# Designing a minibinder against an LprI-like domain

The target is the lysozyme inhibitor LprI-like N-terminal domain-containing protein from Rhodobacterales.

Target sequence: MIRYAFLALTLAGPAAAQDLAFSPEATETCLARDGADCIGRSADACMEETSGGSSTPVMGACFEKELSWWDDRLNTVYGKAMEAAKTADAAEGERPLTEQKALREMQRAWIAFRDAKCDWETVQWGGGTGAGPARLACLMQETGAQTRVLERRLEAR

Starting binder: PRDFPATFGSGDIDPATLRQLVDAFAEWLREQADSPEAREAVRLLRRFVDSPEASDPKKLSRVHRLMFKLAQSVLSTGEIDPDTLAELREVAR

Predicted starting complex, target first:
Amino acid sequence: MIRYAFLALTLAGPAAAQDLAFSPEATETCLARDGADCIGRSADACMEETSGGSSTPVMGACFEKELSWWDDRLNTVYGKAMEAAKTADAAEGERPLTEQKALREMQRAWIAFRDAKCDWETVQWGGGTGAGPARLACLMQETGAQTRVLERRLEAR
Amino acid sequence: PRDFPATFGSGDIDPATLRQLVDAFAEWLREQADSPEAREAVRLLRRFVDSPEASDPKKLSRVHRLMFKLAQSVLSTGEIDPDTLAELREVAR
């Protein structure tokens, strides 16, 4: 299996990771109830329960924790979607655009789009201390949204 | 000025710092996104920082995080996020 969606984010700010009150429970509970606006709930809870929760280091660390959770979930659903695509393509015979190829190319293009979009949003902060948390929040939102797109598509098959 | 979205400390925010941020946010919004929604957000933030509620560390932190969300919405879309404004109305009641 190709780990195409694998995001080795080595940019983490380890100094703020100490004493984080992070749990994915708020996001998991929201998703289990088919709730709207589930992305960011665990990061919000992390910031609420962690000392210094509105400071740059803690906000960034909490966003990074939920981003990592979504990244792991995205890799899982992408693998399942690719297996479903392989099965569908085997049933269709040869064609210029297979479901596997389209899925792979879409995900590659999505990674490039996410990174560019979040770079563009981050530079709007003008070099301020909010730029770091803003980048991580943007990445968390985009990665969560893409995860949900793939999960809903897989569920609808 | 460009300094409002940049003005976050490394530790817990206090009421005096939040008040300074609200004043900077109001000036920044007049330049970037003057709207009825933006003016309402500023009114709610000022009401909060002038209230006894600003002494509650959890509410202080929540309002500071809501300001972050409002700033992010303005920078990304040019508009105040309606859901974030609704949260601010609830906290500042």

All structures and outcomes here are computed predictions, not measurements.

1. The first mutant is p.Arg65Trp. In the binder's third helix, Arg65 lies against target Met47, Glu48 and Ser54. Set against the running best, still the starting design, this variant is predicted to be a much weaker binder. Trp65 touches target Asp44 and Met47, while binder Glu87 comes near the similarly charged Asp44. A rigid ring probably suits this acidic patch less than a flexible, positive side chain.

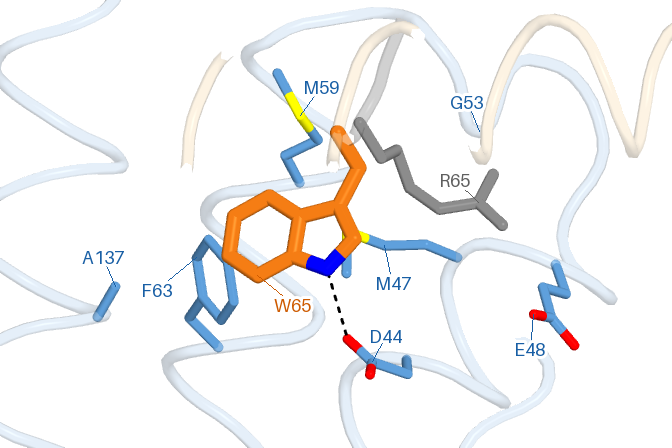
The p.Arg65Trp site near target Asp44, Met47 and Glu48, with the old side chain gray, the new one orange and target residues blue. Dashes in these pictures mark polar contacts in a single prediction; the description keeps to bonds found in a majority of the models.

2. The substitution p.Gln32Lys alters a first-helix residue with no steady target contact. The binder bearing it is expected to engage the target about as tightly as the running best does. Lys32 also stays clear of the interface, so its charge probably matters little. It is not kept.

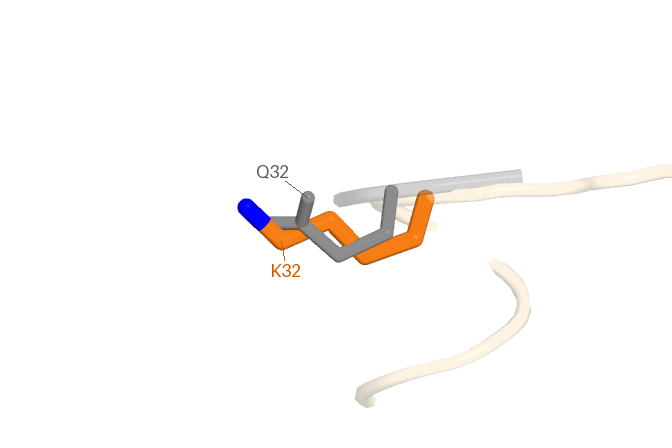
The p.Gln32Lys site, with no target residue close enough to draw.

3. Next, p.Arg65Leu replaces the arginine resting on target Met47, Glu48 and Ser54. This variant is modelled to engage the target less strongly than the running best. Leu65 meets target Met47 and Met59, and binder His64 loses a hydrogen bond to target Ser54. Both hydrophobic replacements give up Glu48 and Ser54, suggesting that arginine's reach and polar tip matter.

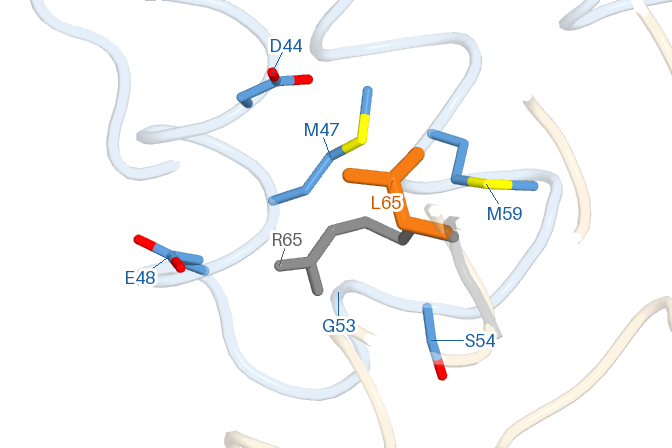
The p.Arg65Leu site near target Met47, Glu48, Ser54 and Met59.

4. In p.Gly9Pro/p.Ser35Thr/p.Leu75Ile, loop residue Gly9 starts with a backbone hydrogen bond to target Thr56, Ser35 has no steady contact, and third-helix Leu75 rests on target Gln124 and Trp125. The predicted association seems to improve, and this mutant becomes the running best. Pro9 only grazes the target, Thr35 stays clear, and Ile75 additionally reaches target Glu121. Binder Phe8 now touches target Thr56, and Arg65 trades packing on target Glu48 for a salt bridge, though His64 loses a bond to target Ser54. A stiffer loop or better helix packing could be responsible, but no substitution is isolated.

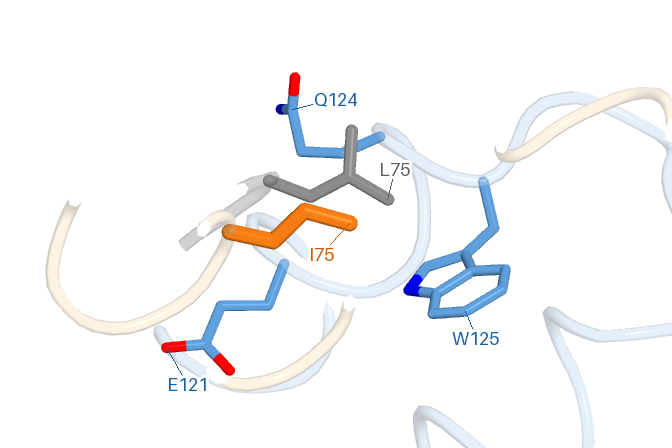
The p.Leu75Ile site near target Glu121, Gln124 and Trp125.

5. The mutant p.Arg2Pro changes an N-terminal loop residue that makes no steady target contact. Set against the running best, it is predicted to be a stronger binder, and it is carried forward. Pro2 makes no lasting contact either, but binder Ser61 gains a hydrogen bond to target Ser54, and Phe68 reaches target Gly130. The effect appears indirect, perhaps through proline restricting the loop.

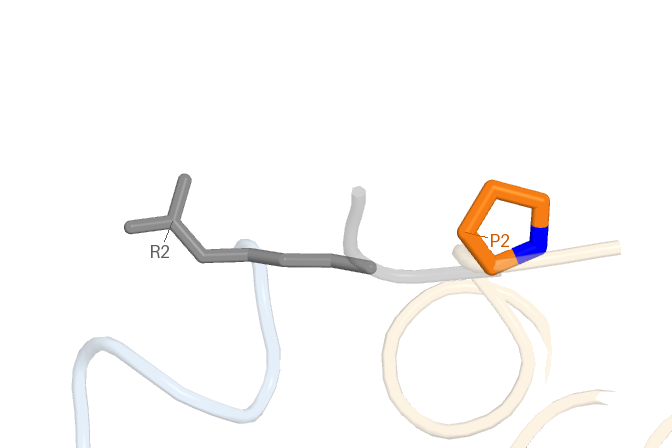
The p.Arg2Pro site, with the old binder laid onto the new pose and no target residue close enough to draw.

6. Consider p.Phe68Ile/p.Asp83Asn. Third-helix Phe68 nestles among target Met59, Phe63, Trp125, Gly130, Pro133 and Ala134, while fourth-helix Asp83 sits near another negative charge, target Asp37. The binder bearing both is expected to engage the target far less tightly than the running best does. Asn83 hydrogen-bonds to Asp37, but Ile68 retains only Met59. The pose shifts, and binder Ser10 and Ser61 lose their hydrogen bonds as others form. An underfilled hydrophobic pocket probably outweighs any relief of repulsion.

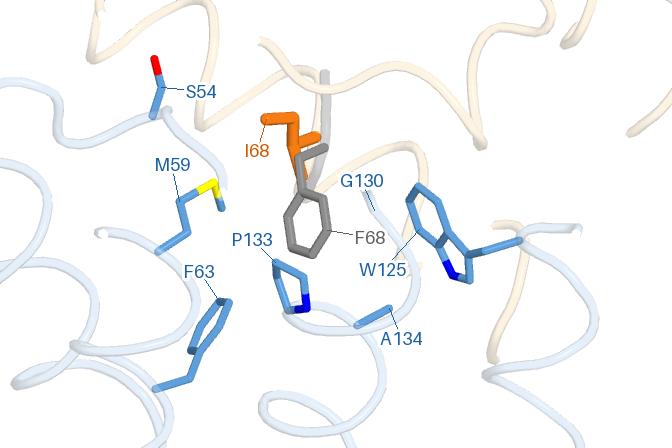
The p.Phe68Ile site among target Met59, Phe63, Trp125, Pro133 and Ala134.

7. Both substitutions in p.His64Lys/p.Gln72Leu lie in the third helix. His64 touches target Ser54 and hydrogen-bonds to its backbone; Gln72 hydrogen-bonds to target Glu121, Trp125 and the Ala134 backbone. This variant is modelled to engage the target more strongly and becomes the running best. Lys64 preserves the Ser54 contacts, while Leu72 lies against target Trp125, Ala134 and Ala137. Binder Pro5, Phe8 and Ser10 also gain contacts. Leucine plausibly suits this largely nonpolar surface, although its contribution cannot be separated from lysine's.

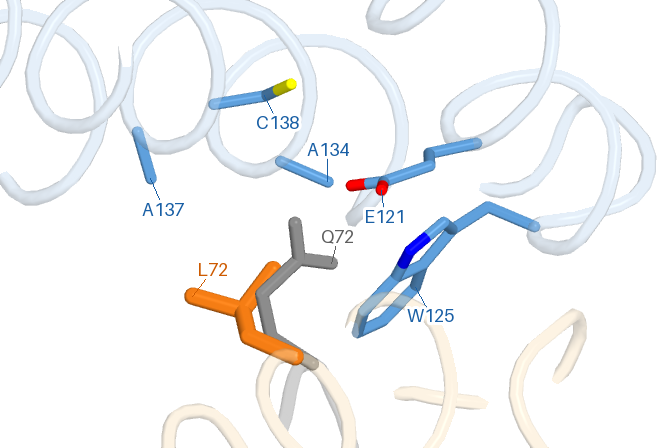
The p.Gln72Leu site near target Glu121, Trp125, Ala134 and Ala137.

8. The substitution p.Phe8Tyr adds a hydroxyl to a loop residue that touches target Thr56, Met59 and Trp125 and makes a backbone hydrogen bond to target Thr129. The predicted association seems to deteriorate sharply. Tyr8 holds no steady contact, binder Pro5 and Ser10 lose interactions, and Arg65 loses its salt bridge. The site may lack room or a partner for the hydroxyl, dislodging the loop.

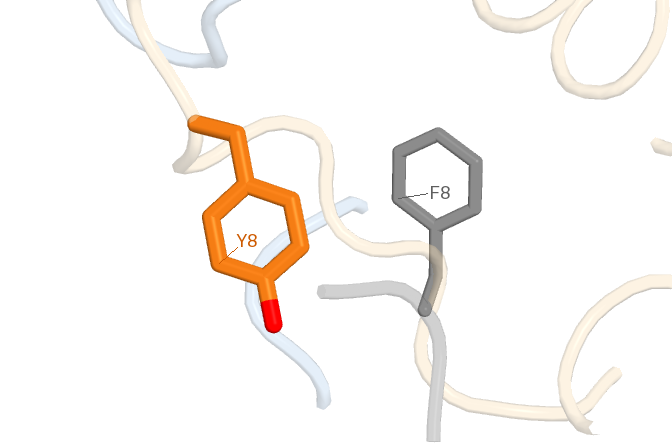
The p.Phe8Tyr site, with the old binder laid onto the new pose and no target residue close enough to draw.

9. In p.Ala6Glu/p.Ser10Ala/p.Pro82Leu, loop residue Ala6 starts out brushing target Trp125, Gly126 and Gly128. Ser10 touches target Thr129 and hydrogen-bonds twice over to target Thr56, while fourth-helix Pro82 has no steady contact. The variant is predicted to be a roughly equivalent binder, so the running best stands. Glu6 rests on Gly126, Leu82 stays clear, and Ala10 keeps the Thr129 contact and the backbone bond, which may be what counts.

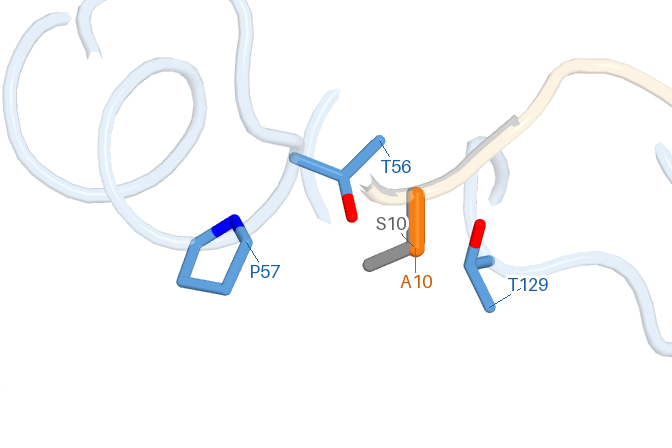
The p.Ser10Ala site near target Thr56, Pro57 and Thr129.

10. Now p.Ala6Glu alone replaces the alanine skimming target Trp125, Gly126 and Gly128. The binder bearing it is expected to engage the target about as tightly as the running best does. Glu6 touches Gly126, while binder Ser61 loses its bond to target Ser54. This peripheral position apparently tolerates a charge without profiting from it.

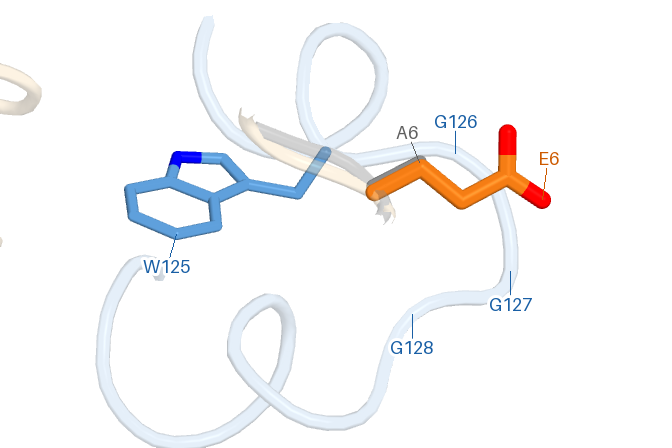
The p.Ala6Glu site beside target Trp125 through Gly128.

11. The mutant p.Ala6Glu/p.Ala41Val changes the same lightly touching alanine and a second-helix residue off the interface. It is modelled to engage the target about as strongly as the running best. Glu6 again meets target Gly126, Val41 makes no steady contact, and binder Ser10 loses one bond to target Thr56, seemingly at little cost.

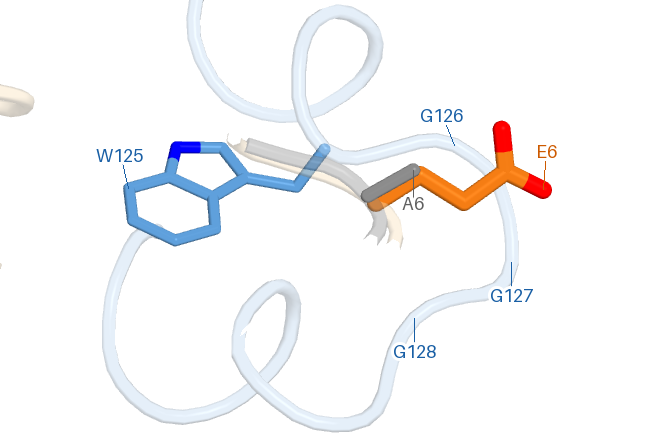
The p.Ala6Glu site with target Trp125, Gly126, Gly127 and Gly128.

12. With p.Arg43Glu/p.Pro82Leu, which alters second- and fourth-helix residues lacking steady target contacts, the predicted association seems to hold. Neither new side chain engages the target, though binder Pro5 slips off target Gln124. Even a charge reversal appears tolerable away from the interface. The running best is unchanged.

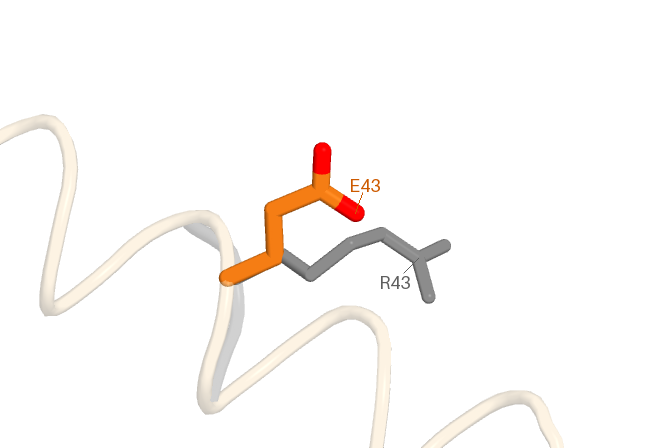
The p.Arg43Glu site, with no target residue close enough to draw.

13. Take p.Pro9Glu/p.Phe68Val/p.Ser76Thr. Pro9 grazes target Thr56 and Thr129, Phe68 fills the target's hydrophobic pocket, and third-helix Ser76 hydrogen-bonds to target Glu121. Set against the running best, this variant is predicted to be a much weaker binder. No reliable pose emerges, so its contacts cannot be interpreted. As in mutant 6, losing the ring at position 68 is a plausible cause, but neither mutant isolates it.

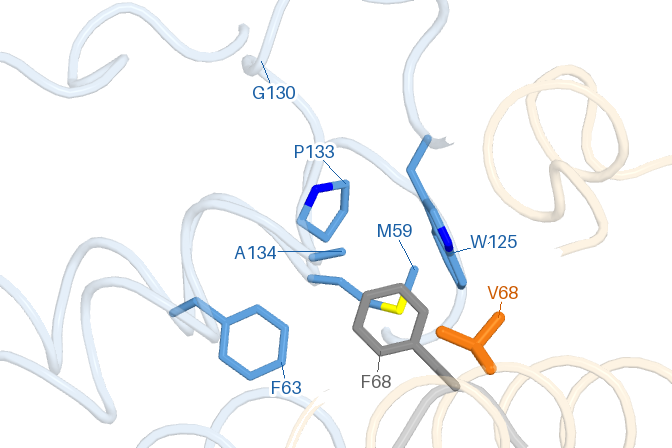
The p.Phe68Val site with target Met59, Phe63, Trp125, Pro133 and Ala134.

14. The mutant p.Phe25Met/p.Lys64His/p.Leu72Gln reverses mutant 7 and changes a first-helix residue off the interface. Lys64 contacts target Ser54, and Leu72 covers target Trp125, Ala134 and Ala137. The resulting binder is expected to engage the target far less tightly than the running best does. His64 keeps the Ser54 contacts, Gln72 holds only Ala134, and binder Arg65 loses its salt bridge. This supports the Lys64 and Leu72 pair, although Met25 might also disturb the binder's fold.

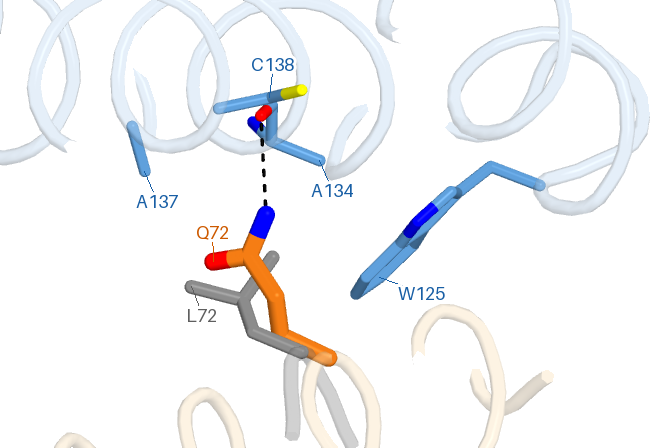
The p.Leu72Gln site near target Trp125, Ala134 and Ala137.

15. In p.Ala6Glu/p.Ser10Ala, the residues replaced are the alanine skirting target Gly126 and the serine bonded to target Thr56. This variant is modelled to engage the target about as strongly as the running best. Glu6 rests on Gly126 and Ala10 keeps its backbone bond, as in mutant 9, suggesting that Leu82 added little there.

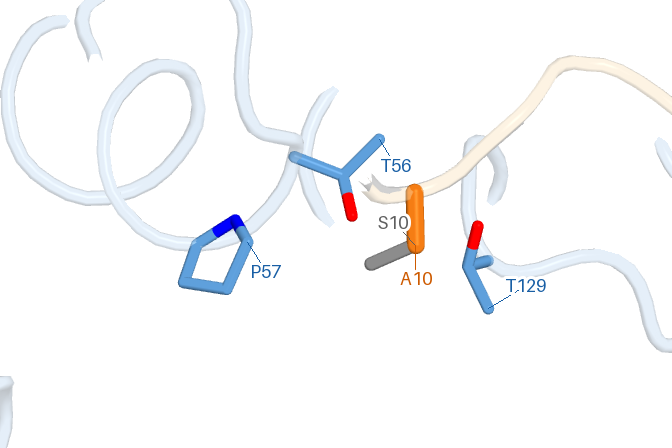
The p.Ser10Ala site beside target Thr56 and Thr129.

16. On its own, p.Ser10Ala removes the hydroxyl from the residue contacting target Thr56 and Thr129. The predicted association seems to hold, and the running best stays. Ala10 retains the backbone bond to Thr56 and still touches Thr129, so the side-chain hydrogen bond looks dispensable.

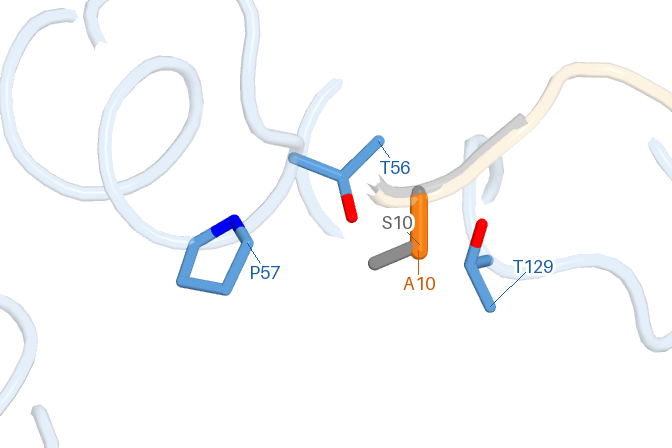
The p.Ser10Ala site with target Thr56, Pro57 and Thr129.

17. In p.Ala6Ser/p.Leu72Ile/p.Ser76Glu, Ala6 starts at the interface edge, Leu72 on target Trp125, Ala134 and Ala137, and Ser76 hydrogen-bonded to target Glu121. Set against the running best, the variant is predicted to be a much weaker binder. Ser6 touches target Gly126, Ile72 scarcely reaches Trp125 and Ala137, and Glu76 presses against Glu121, with which binder Ile75 loses contact. Charge repulsion and the poorer fit of a beta-branched side chain may both contribute.

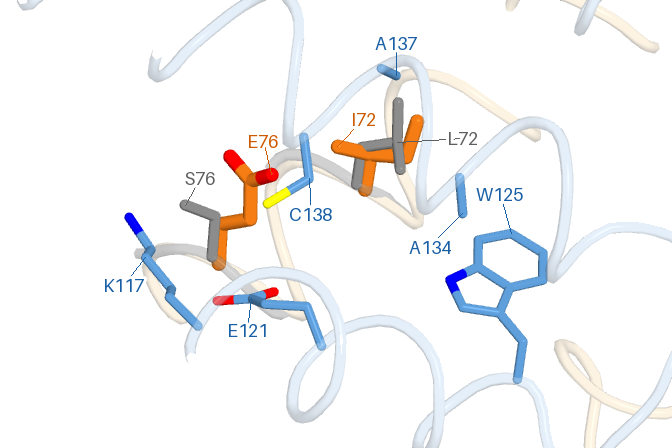
The p.Leu72Ile/p.Ser76Glu sites near target Lys117, Glu121, Trp125, Ala134 and Ala137.

The overall best is mutant 7, carrying p.Arg2Pro/p.Gly9Pro/p.Ser35Thr/p.His64Lys/p.Gln72Leu/p.Leu75Ile. It has a confidently modelled interface and is predicted to bind far better than the starting design.

Final sequence: PPDFPATFPSGDIDPATLRQLVDAFAEWLREQADTPEAREAVRLLRRFVDSPEASDPKKLSRVKRLMFKLALSVISTGEIDPDTLAELREVAR

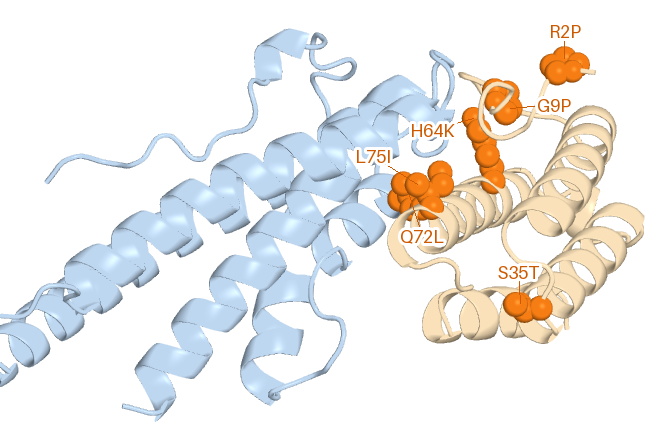
The whole final complex, with the target pale blue, the binder pale orange and side chains that differ from the start as orange spheres.

The predictions favor a binder that surrounds target Trp125 with nonpolar side chains from its third helix and N-terminal loop. They favor phenylalanine at 68 in the pocket by target Met59 and Phe63, phenylalanine at 8, and leucine at 72 over target Ala134 and Ala137. Isoleucine at 75 and prolines at 2 and 9 accompany improvements, though only Pro2 is tested alone.

Around this core, the favored design places binder Lys64 at target Ser54, Arg65 at target Glu48, Lys69 at target Asp44 and a small polar Ser76 at target Glu121. Position 10 bonds through its backbone and accepts serine or alanine, and position 6 tolerates glutamate.

The predictions argue against tyrosine at 8 and tryptophan or leucine at 65. On evidence from combined substitutions only, they also discourage smaller aliphatic residues at 68, isoleucine or glutamine at 72, and a negative charge at 76.